# Reading an antibody interface with a winged helix-turn-helix protein

The target is a winged helix-turn-helix domain-containing protein from Bacteroidales, possibly a single domain of it.

Target sequence: MKEKIGTNAGIIWTYLDAEGSKSLKEIKKACKLTEKDMYAALGWLAREGKIAFNELKDDLQVVLL

The binder is an antibody Fv, numbered sequentially along each chain.

Starting design: VH: QVQLVQSGAEVKKPGASVKVSCKAFGYTFTDYVIHWVRQAPGQGLEWVGWILPIFNKTNYAQKFQGRVTMTRDTSISTAYMELSRLRSDDTAVYYCARNIVGTRYFDIWGQGTMVTVSS VL: DIQMTQSPSSVSASVGDRVTIACRASESIGDDLNWYQQRPGKAPQLLIYAASSLQSGVPSRFSGSGSGTDFTLTINSLQPEDFATYYCQQNGNGLATFGGGTKLEIK

Here is the predicted structure of the unmutated complex.
């Protein structure tokens, strides 16, 4: 579980680093993650201070710090 | 034992293509980005591009756009770099290197593959 | 793309000397700067990542410092095995670039 969360966090981070800020919908699709796995990985990145969130109309935008 | 093992040296004529392989051992291939870096004789390191095997996502240095293709086969933990329309200044040692997703440094490098382009 | 300028291009030094190598980024890269050592005929090896973090197995005589645009690699008390070429590298925005290299030669 912990290893999977850390790996998924690294995957999301690498995607965002290459592509720029993305919505949650874009991240879920591009990284081929379930909603649970995506949120766990985003929580890991947020706790590490690696990301911030901007509100969108019907979603959130994830920004690398 | 973690390592990247590359295919053997190649001699090509101008206008041909070359495909270099990089096989990963001792780690989970899809947790890492594979970069390709070349070095002409007596010269510095030049980044060619990377592939993220889990998504088959690639990114190439502008200099190589349209001539390089990076692919992979996750079933055999192998990355490939193909360079087309070769010319003499493509003569170099070609390295693969890995970086774990979530980081930006190359911790393990392949041994290098010499590609010689000569008339 | 971010350009990396490395200086000097070569340096001649003796065993026991202290050597400092500089690397400048064309724009701020925070602390995302790596250093590699390449001995003649060998693949590069990671020395330092994140500007100042020593890779496992690297002797403590190597150190890195800097942030933003200006970075240094320092080798204290040179040993015979340190005569090699050194490269800085950044890997931001999905694009990697290397400095031009610094060849460290025995005097």
């Amino acid at each position: 579980m912990k290893e999977k969360i850390g790996t998924n966090a690294g995957i999301i981070w690498t995607y965002l680093d290459a592509e720029g800020s993305k919505s949650l919908k874009e991240i879920k699709k591009a990284c081929k993650l379930t909603e649970k796995d995506m949120y766990a990985a985003l929580g890991w990145l947020a706790r590490e201070g690696k990301i911030a969130f901007n509100e969108l109309k019907d979603d959130l935008q994830v920004v690398l710090l | 034992q973690v390592q990247l093992v590359q295919s053997g040296a190649e001699v090509k004529k101008p206008g041909a293509s070359v495909k270099v392989s990089c096989k990963a051992f001792g780690y989970t291939f899809t947790d890492y980005v594979i970069h390709w870096v070349r070095q002409a004789p007596g010269q510095g390191l030049e980044w060619v591009g990377w592939i993220l095997p889990i998504f088959n996502k690639t990114n190439y240095a502008q200099k190589f756009q349209g001539r390089v293709t990076m692919t992979r086969d996750t079933s055999i933990s192998t990355a490939y770099m193909e360079l087309s329309r070769l010319r003499s200044d493509d003569t170099a040692v070609y390295y693969c290197a890995r970086n774990i997703v979530g980081t930006r440094y190359f911790d393990i490098w392949g041994q290098g593959t010499m590609v010689t382009v000569s008339s | 793309d971010i350009q990396m300028t490395q200086s000097p291009s070569s340096v001649s030094a003796s065993v026991g000397d202290r050597v400092t190598i500089a690397c400048r980024a064309s724009e701020s890269i925070g602390d995302d700067l790596n250093w590699y050592q390449q001995r003649p005929g060998k693949a590069p090896q990671l020395l330092i990542y994140a500007a100042s973090s020593l890779q496992s197995g690297v002797p403590s005589r190597f150190s890195g410092s800097g942030s933003g645009t200006d970075f240094t690699l320092t080798i204290n008390s040179l040993q015979p095995e340190d005569f090699a070429t050194y490269y800085c590298q950044q890997n931001g925005n999905g694009l990697a670039t290397f400095g031009g290299g610094t060849k460290l030669e025995i005097k």

The site is mostly helical, taking in the target's stretch from Thr7 to Glu19 and a patch around Ala30 and Cys31. Structures and outcomes alike are computed, not measured: they reflect how a prediction model rates each variant's interface. Each candidate is made from, and compared with, the best design so far, called the parent.

## 1. Heavy-chain V101I

Q: What does heavy-chain V101I, one extra carbon in CDR-H3, do?

A: Predicted binding is weaker. In the parent, Val101 rests against the target's Gly10, Ile11 and Thr14. With isoleucine the model cannot place the antibody reliably, so a tight fit against this helix is only an inference. Valine stays.

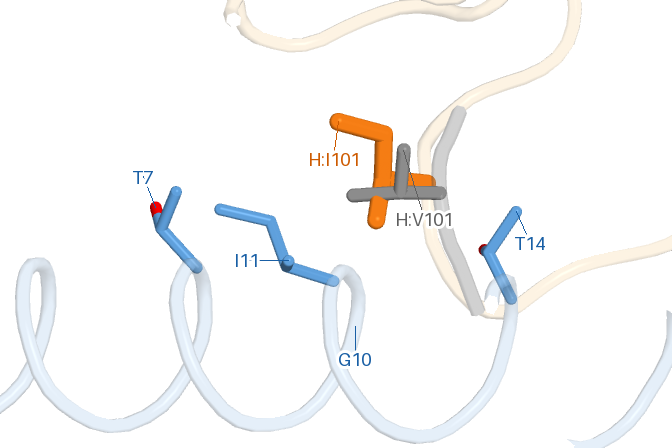
Heavy-chain V101I is shown near target Gly10, Ile11 and Thr14, with the old side chain gray, the new one orange and target residues blue. Only one of the repeated predictions is pictured each time, with dashes for its possible hydrogen bonds; a bond that most other predictions lack is treated as absent in the text.

## 2. Light-chain G94K

Q: How does light-chain G94K, which adds a long, positive side chain to CDR-L3, fare?

A: It scores below the parent and is dropped. Gly94 only grazes the target's Asp17 and Ala18. Lysine could in principle pair with the aspartate, but no dependable binding arrangement emerges, perhaps because the loop needs glycine's small size or flexibility.

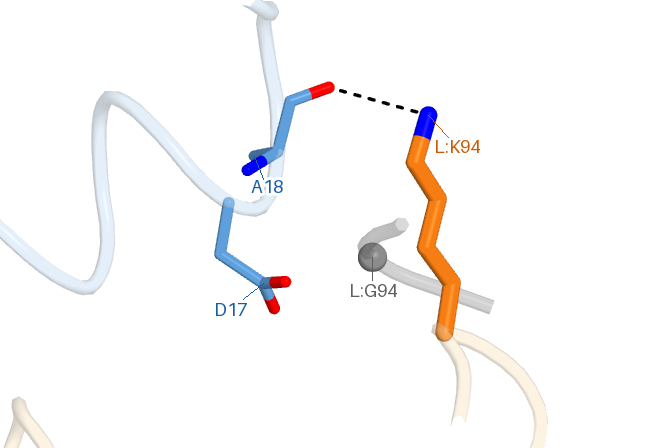
Light-chain G94K is shown with target Asp17 and Ala18.

## 3. Light-chain N93D

Q: What follows when light-chain N93D turns a CDR-L3 amide into an acid?

A: The change is predicted to be harmful. The parent's Asn93 has a backbone hydrogen bond with target Asp17, whereas the variant's placement is uncertain. Since the two side chains are similar in shape, repulsion from Asp17 is a plausible cause. Asparagine is kept.

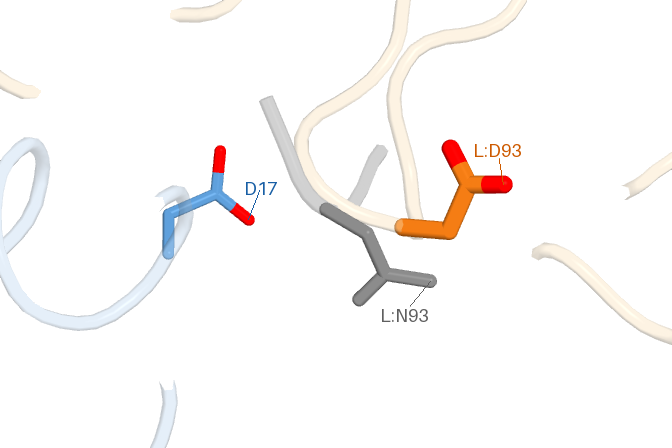
Light-chain N93D is shown beside target Asp17.

## 4. Heavy-chain V101L and R104K

Q: What comes of two conservative CDR-H3 changes, heavy-chain V101L and R104K?

A: The candidate is less likely to bind, by the model, and is set aside. In the parent, Val101 meets target Gly10, Ile11 and Thr14, while Arg104 lies against Trp13 and forms a salt bridge with Asp17. The variant has no trustworthy pose, and this pair alone cannot show which change is responsible.

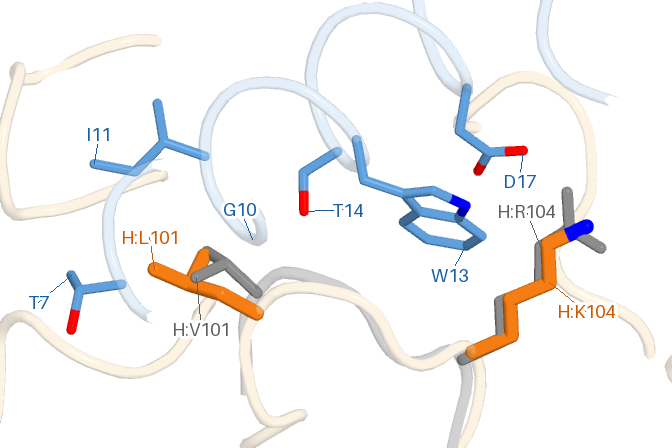
Heavy-chain V101L and R104K are shown with target Gly10, Ile11, Trp13, Thr14 and Asp17.

## 5. Heavy-chain F55L

Q: Heavy-chain F55L trades an aromatic ring in CDR-H2 for a branched side chain. What is the effect?

A: Predicted binding is much stronger, and this becomes the parent. Phe55 touches the target's Ile11, Ala30 and Cys31. Leu55 keeps those contacts and adds Lys32, while heavy-chain Ile54 now settles against target Ile11. Leucine may fit this largely nonpolar patch more closely, letting its neighbour approach too.

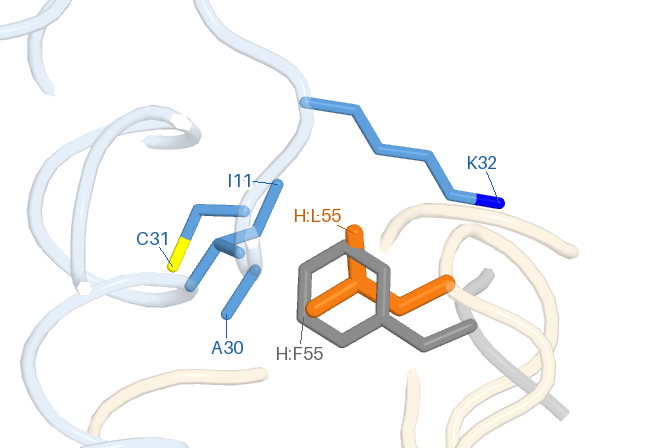
Heavy-chain F55L is shown among target Ile11, Ala30, Cys31 and Lys32.

## 6. Light-chain G92R

Q: What happens when light-chain G92R puts an arginine into CDR-L3?

A: The modelled interface improves, and the change is carried forward. Like the glycine before it, Arg92 only brushes target Asp17, but light-chain Gly94 gains a backbone hydrogen bond to that residue. The benefit may be indirect, through loop shape or positive charge near the acid.

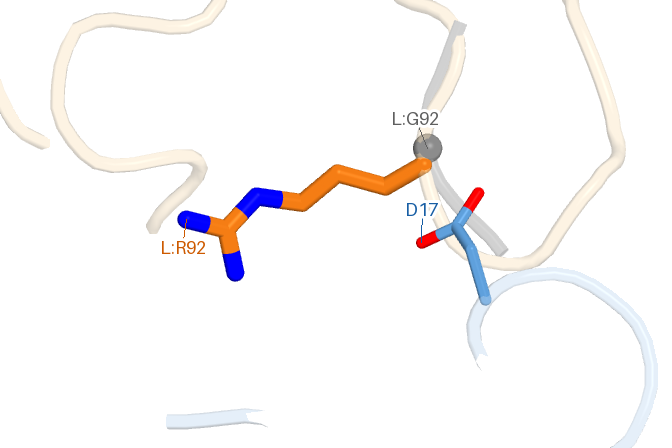
Light-chain G92R is shown with target Asp17.

## 7. Heavy-chain G102Y

Q: How does CDR-H3 respond to the aromatic ring of heavy-chain G102Y?

A: The candidate scores far below the parent. Gly102 uses its backbone to hydrogen-bond with the backbone of target Gly10 and with Thr14. Such a close approach probably leaves no room for a ring, and the model finds no convincing placement with tyrosine. Glycine stays.

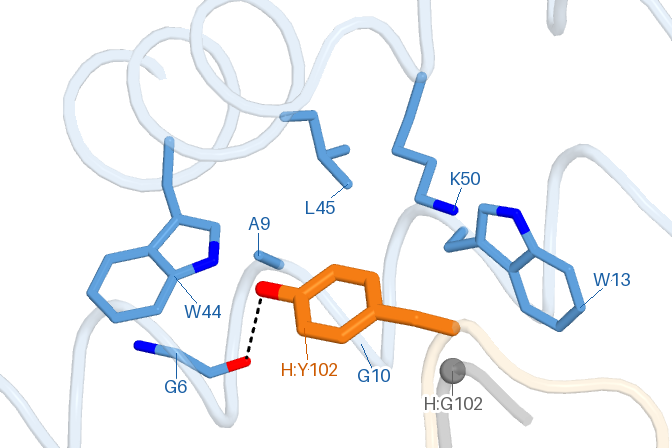
Heavy-chain G102Y is shown with target residues including Gly10, Trp13 and Trp44.

## 8. Heavy-chain V101F

Q: What does a phenylalanine in CDR-H3, heavy-chain V101F, bring?

A: Predicted binding is much weaker, so valine remains. Phe101 keeps valine's contacts with target Gly10 and Ile11 and also reaches Thr7, but heavy-chain Gly102 loses its hydrogen bonds to Gly10 and Thr14. The ring seems to prop the loop away from the helix, at a cost the added packing cannot repay.

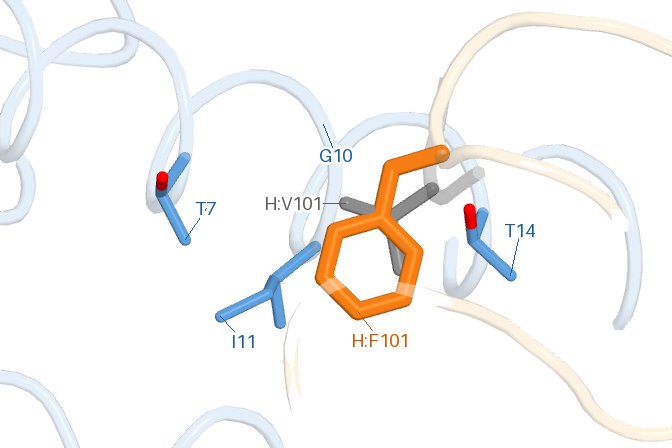
Heavy-chain V101F is shown against target Thr7, Gly10, Ile11 and Thr14.

## 9. Light-chain N91T and G94D

Q: How do light-chain N91T and G94D fare together in CDR-L3?

A: The pair is predicted to be very harmful and is dropped. In the parent, Asn91 skims target Asp17 and Gly94 makes a backbone hydrogen bond to it. The variant cannot be placed with confidence. A new acid beside Asp17 is a reasonable suspect, though the two changes are not separated.

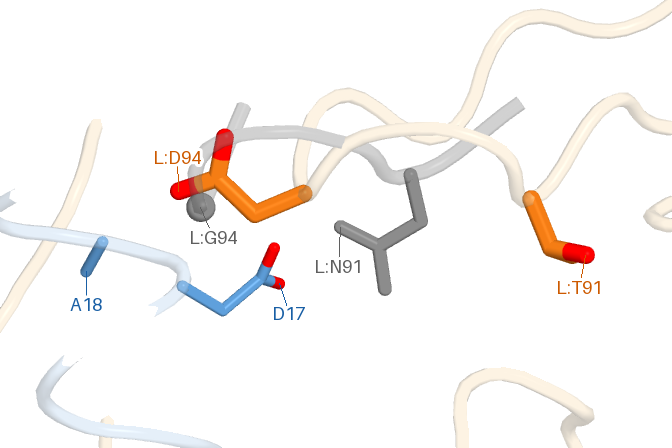
Light-chain N91T and G94D are shown near target Asp17 and Ala18.

## 10. Light-chain G94T

Q: What about an uncharged side chain, with light-chain G94T alone?

A: By the model, this candidate is far less likely to bind. Where Gly94 has its backbone bond to target Asp17, threonine leaves no reliable structure to inspect. Lysine also lost here, which points to size or backbone geometry more than charge. The parent stands.

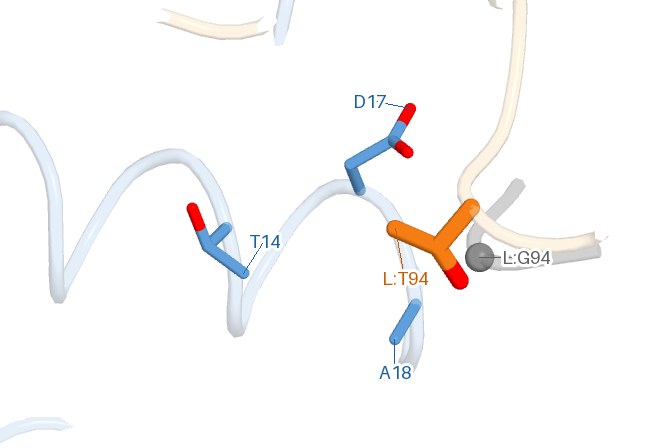
Light-chain G94T is laid onto the earlier design's pose, with target Thr14, Asp17 and Ala18.

## 11. Heavy-chain V101F and light-chain R92L

Q: What results from combining heavy-chain V101F with light-chain R92L?

A: The modelled interface deteriorates sharply, and neither change is kept. Phe101 again reaches target Thr7, and Leu92, like arginine, hardly meets Asp17. Heavy-chain Gly102 loses its backbone bond to target Gly10, and heavy-chain Lys57 loses its packing and salt bridge with Glu19. V101F is already very costly alone, so leucine's share is unclear.

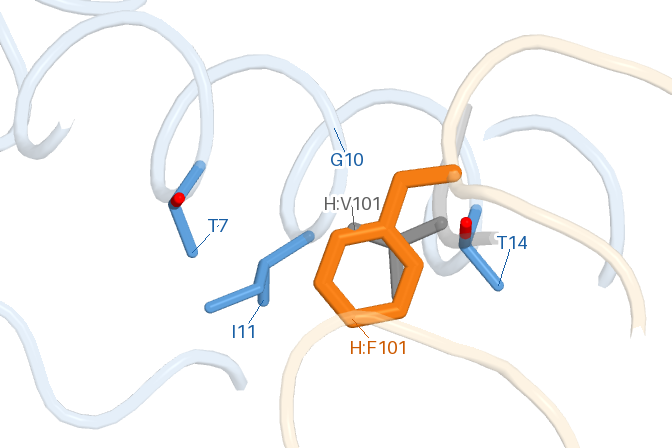
Heavy-chain V101F is shown with target Thr7, Gly10, Ile11 and Thr14.

## 12. Heavy-chain R104K

Q: How does heavy-chain R104K do by itself?

A: It is predicted to be harmless, scoring about level with the parent, which keeps arginine. Lysine preserves both the packing against target Trp13 and the salt bridge with Asp17, as suits another long, positive side chain. This suggests V101L drove the loss in candidate 4, although that parent was different.

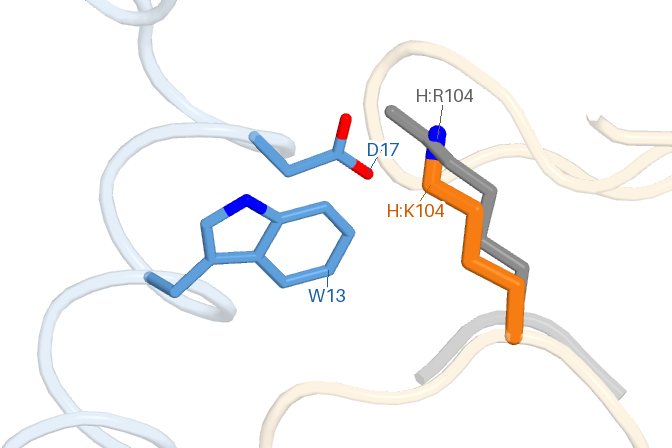
Heavy-chain R104K is shown beside target Trp13 and Asp17.

## 13. Heavy-chain D31R and G102P

Q: What do heavy-chain D31R in CDR-H1 and G102P in CDR-H3 do together?

A: Predicted binding is far weaker, and both are discarded. Asp31 scarcely reaches target Thr7, whereas Arg31 packs against it and hydrogen-bonds to Thr7 and Asn8. Pro102 leans on target Trp13 but lacks glycine's bonds to Gly10 and Thr14.

The antibody also shifts. Heavy-chain Tyr32, Trp50 and Leu52 gain contacts with target Thr7, Thr14 and Ile11, respectively, while heavy-chain Lys57 leaves Tyr15, Val101 leaves Ile11 and Arg104 loses its bridge to Asp17. Proline, which has no backbone NH to donate, is the likelier cause, but it is not tested alone.

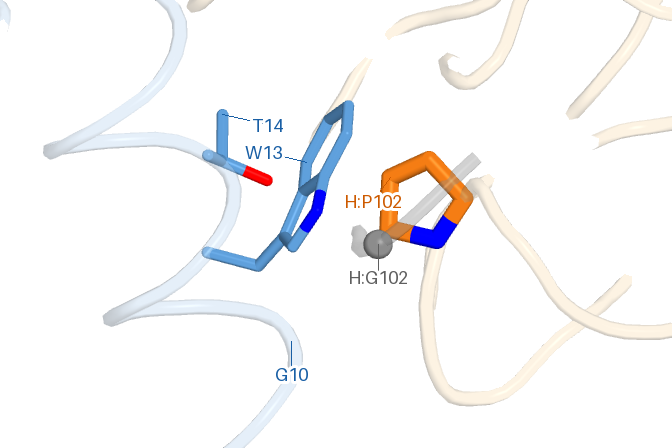
Heavy-chain G102P is shown with target Gly10, Trp13 and Thr14.

## 14. Heavy-chain K57Q and light-chain G94S

Q: Heavy-chain K57Q in CDR-H2 and light-chain G94S both introduce neutral, polar side chains. With what result?

A: The candidate scores far below the parent and is not kept. Lys57 lies against target Tyr15 and Glu19 and forms a salt bridge with the latter, while Gln57 offers only a hydrogen bond to Glu19. Ser94 retains the backbone bond to target Asp17, adds another hydrogen bond to it and touches Ala18. The lost charge pair, the lost glycine or both could be responsible.

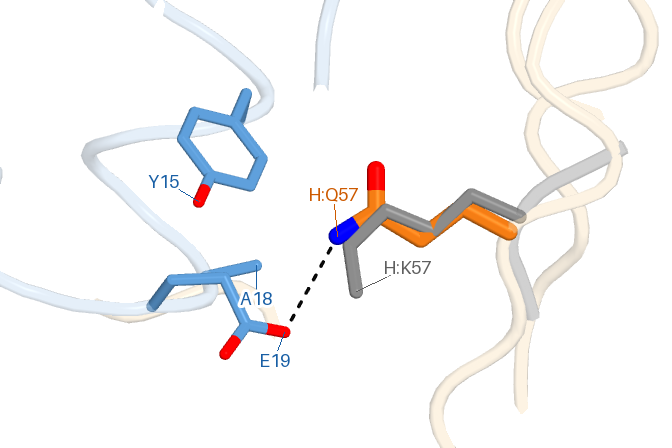
Heavy-chain K57Q is shown near target Tyr15, Ala18 and Glu19.

## 15. Heavy-chain I100K and light-chain N91R

Q: What follows from adding two positive charges, heavy-chain I100K in CDR-H3 and light-chain N91R in CDR-L3?

A: Predicted binding is stronger, making this the new parent. Asn91 only grazes target Asp17, but Arg91 forms a salt bridge with it, and light-chain Gly94 gains a backbone-to-backbone bond with the same residue. Neither isoleucine nor lysine at heavy-chain position 100 holds a steady contact with the target. The bridge is a tempting explanation, but the changes arrive together and neither can take the credit.

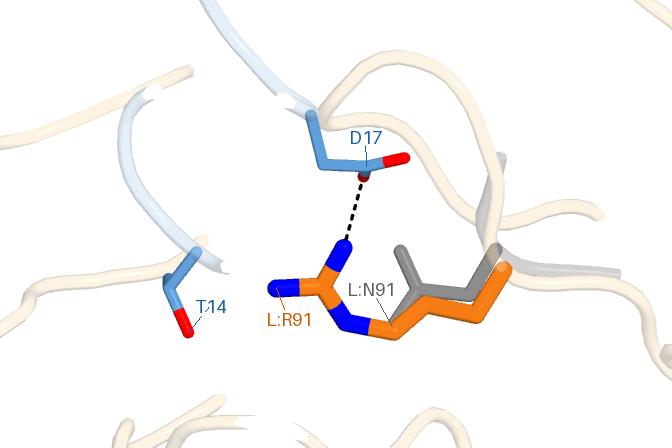
Light-chain N91R is shown with target Thr14 and Asp17.

## 16. Heavy-chain W50M

Q: What happens when heavy-chain W50M swaps a broad CDR-H2 ring for a flexible side chain?

A: The modelled interface deteriorates, so tryptophan stays. Trp50 covers target Ala18, whereas Met50 makes no lasting contact, and light-chain Gly94 loses its bond to the backbone of Asp17. The rigid ring may both reach the small alanine and brace the neighbouring light-chain loop.

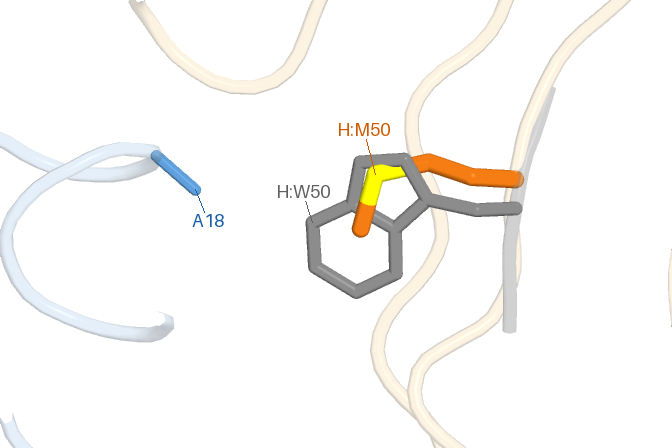
Heavy-chain W50M is shown beside target Ala18.

## 17. Heavy-chain K57R and G102H

Q: How does the pairing of heavy-chain K57R and G102H fare?

A: It is much less likely to bind, by the model, and the parent stands. Arg57 keeps lysine's contact with target Tyr15 and its salt bridge to Glu19, though not the packing against Glu19. His102 merely skims target Gly10, Trp13 and Thr14, without glycine's hydrogen bonds. That echoes the other replacements of Gly102 and makes histidine the main suspect, without clearing arginine.

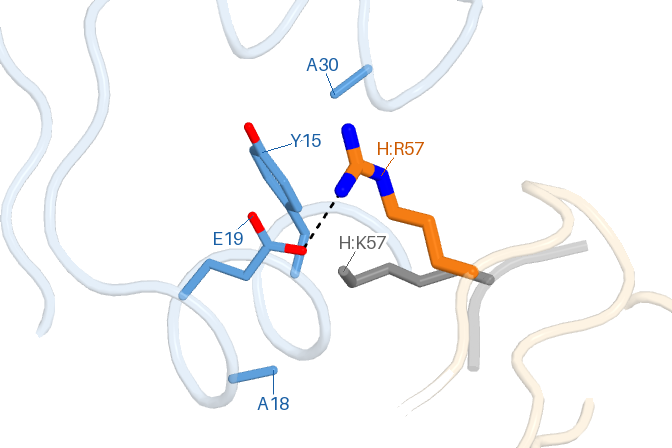
Heavy-chain K57R is shown among target Tyr15, Ala18, Glu19 and Ala30.

## 18. Light-chain R91E

Q: What does reversing a CDR-L3 charge with light-chain R91E do?

A: Predicted binding is about unchanged, and the parent is retained. The salt bridge with target Asp17 gives way to two acids close together, and heavy-chain Asp31 also comes near target Glu3. These contacts do not explain the level result, which cautions against crediting the Arg91 bridge for the gain in candidate 15.

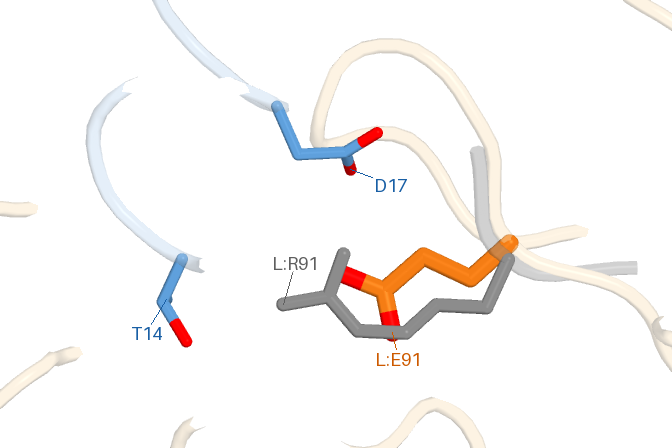
Light-chain R91E is shown with target Thr14 and Asp17.

## What the predictions favor

The best design is candidate 15, carrying heavy-chain F55L and I100K with light-chain N91R and G92R. Its predicted binding is far stronger than the starting design's, and its interface is modelled with confidence.

Final design: VH: QVQLVQSGAEVKKPGASVKVSCKAFGYTFTDYVIHWVRQAPGQGLEWVGWILPILNKTNYAQKFQGRVTMTRDTSISTAYMELSRLRSDDTAVYYCARNKVGTRYFDIWGQGTMVTVSS VL: DIQMTQSPSSVSASVGDRVTIACRASESIGDDLNWYQQRPGKAPQLLIYAASSLQSGVPSRFSGSGSGTDFTLTINSLQPEDFATYYCQQRRNGLATFGGGTKLEIK

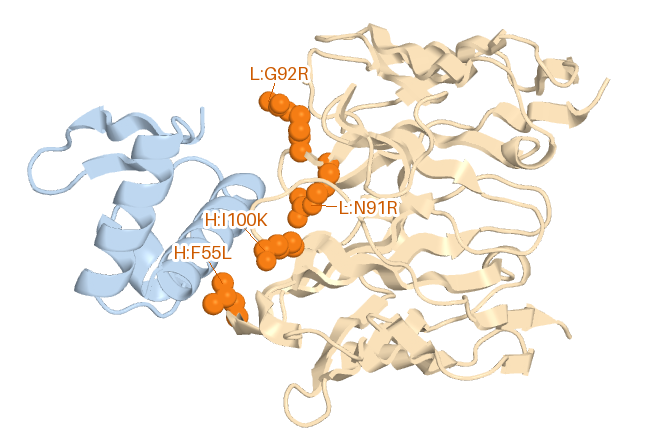
The whole final complex is shown with the target pale blue, the binder pale orange and side chains that differ from the start as orange spheres.

Against the target helix at Gly10, Ile11 and Thr14, the predictions favor a compact CDR-H3: valine at heavy-chain 101, and glycine at 102 for backbone hydrogen bonds. In CDR-H2 they favor nonpolar packing, with leucine over phenylalanine at 55, Ile54 against target Ile11, and Trp50 over target Ala18.

Near the target's acids, the favored design has long, positive side chains. Heavy-chain Lys57 pairs with Glu19, and either arginine or lysine at heavy-chain 104 serves Trp13 and Asp17. The light chain holds Asp17 through backbone bonds at Asn93 and Gly94. Arginine is preferred to glycine at light-chain 92, while the sign of the charge at 91 seems to matter little.

The predictions argue against enlarging heavy-chain Val101, replacing heavy-chain Gly102 or light-chain Gly94, trading heavy-chain Trp50 for methionine, and putting an acid at light-chain 93. On this target, they consistently prefer intact backbone hydrogen bonds to extra side-chain contacts gained at their expense.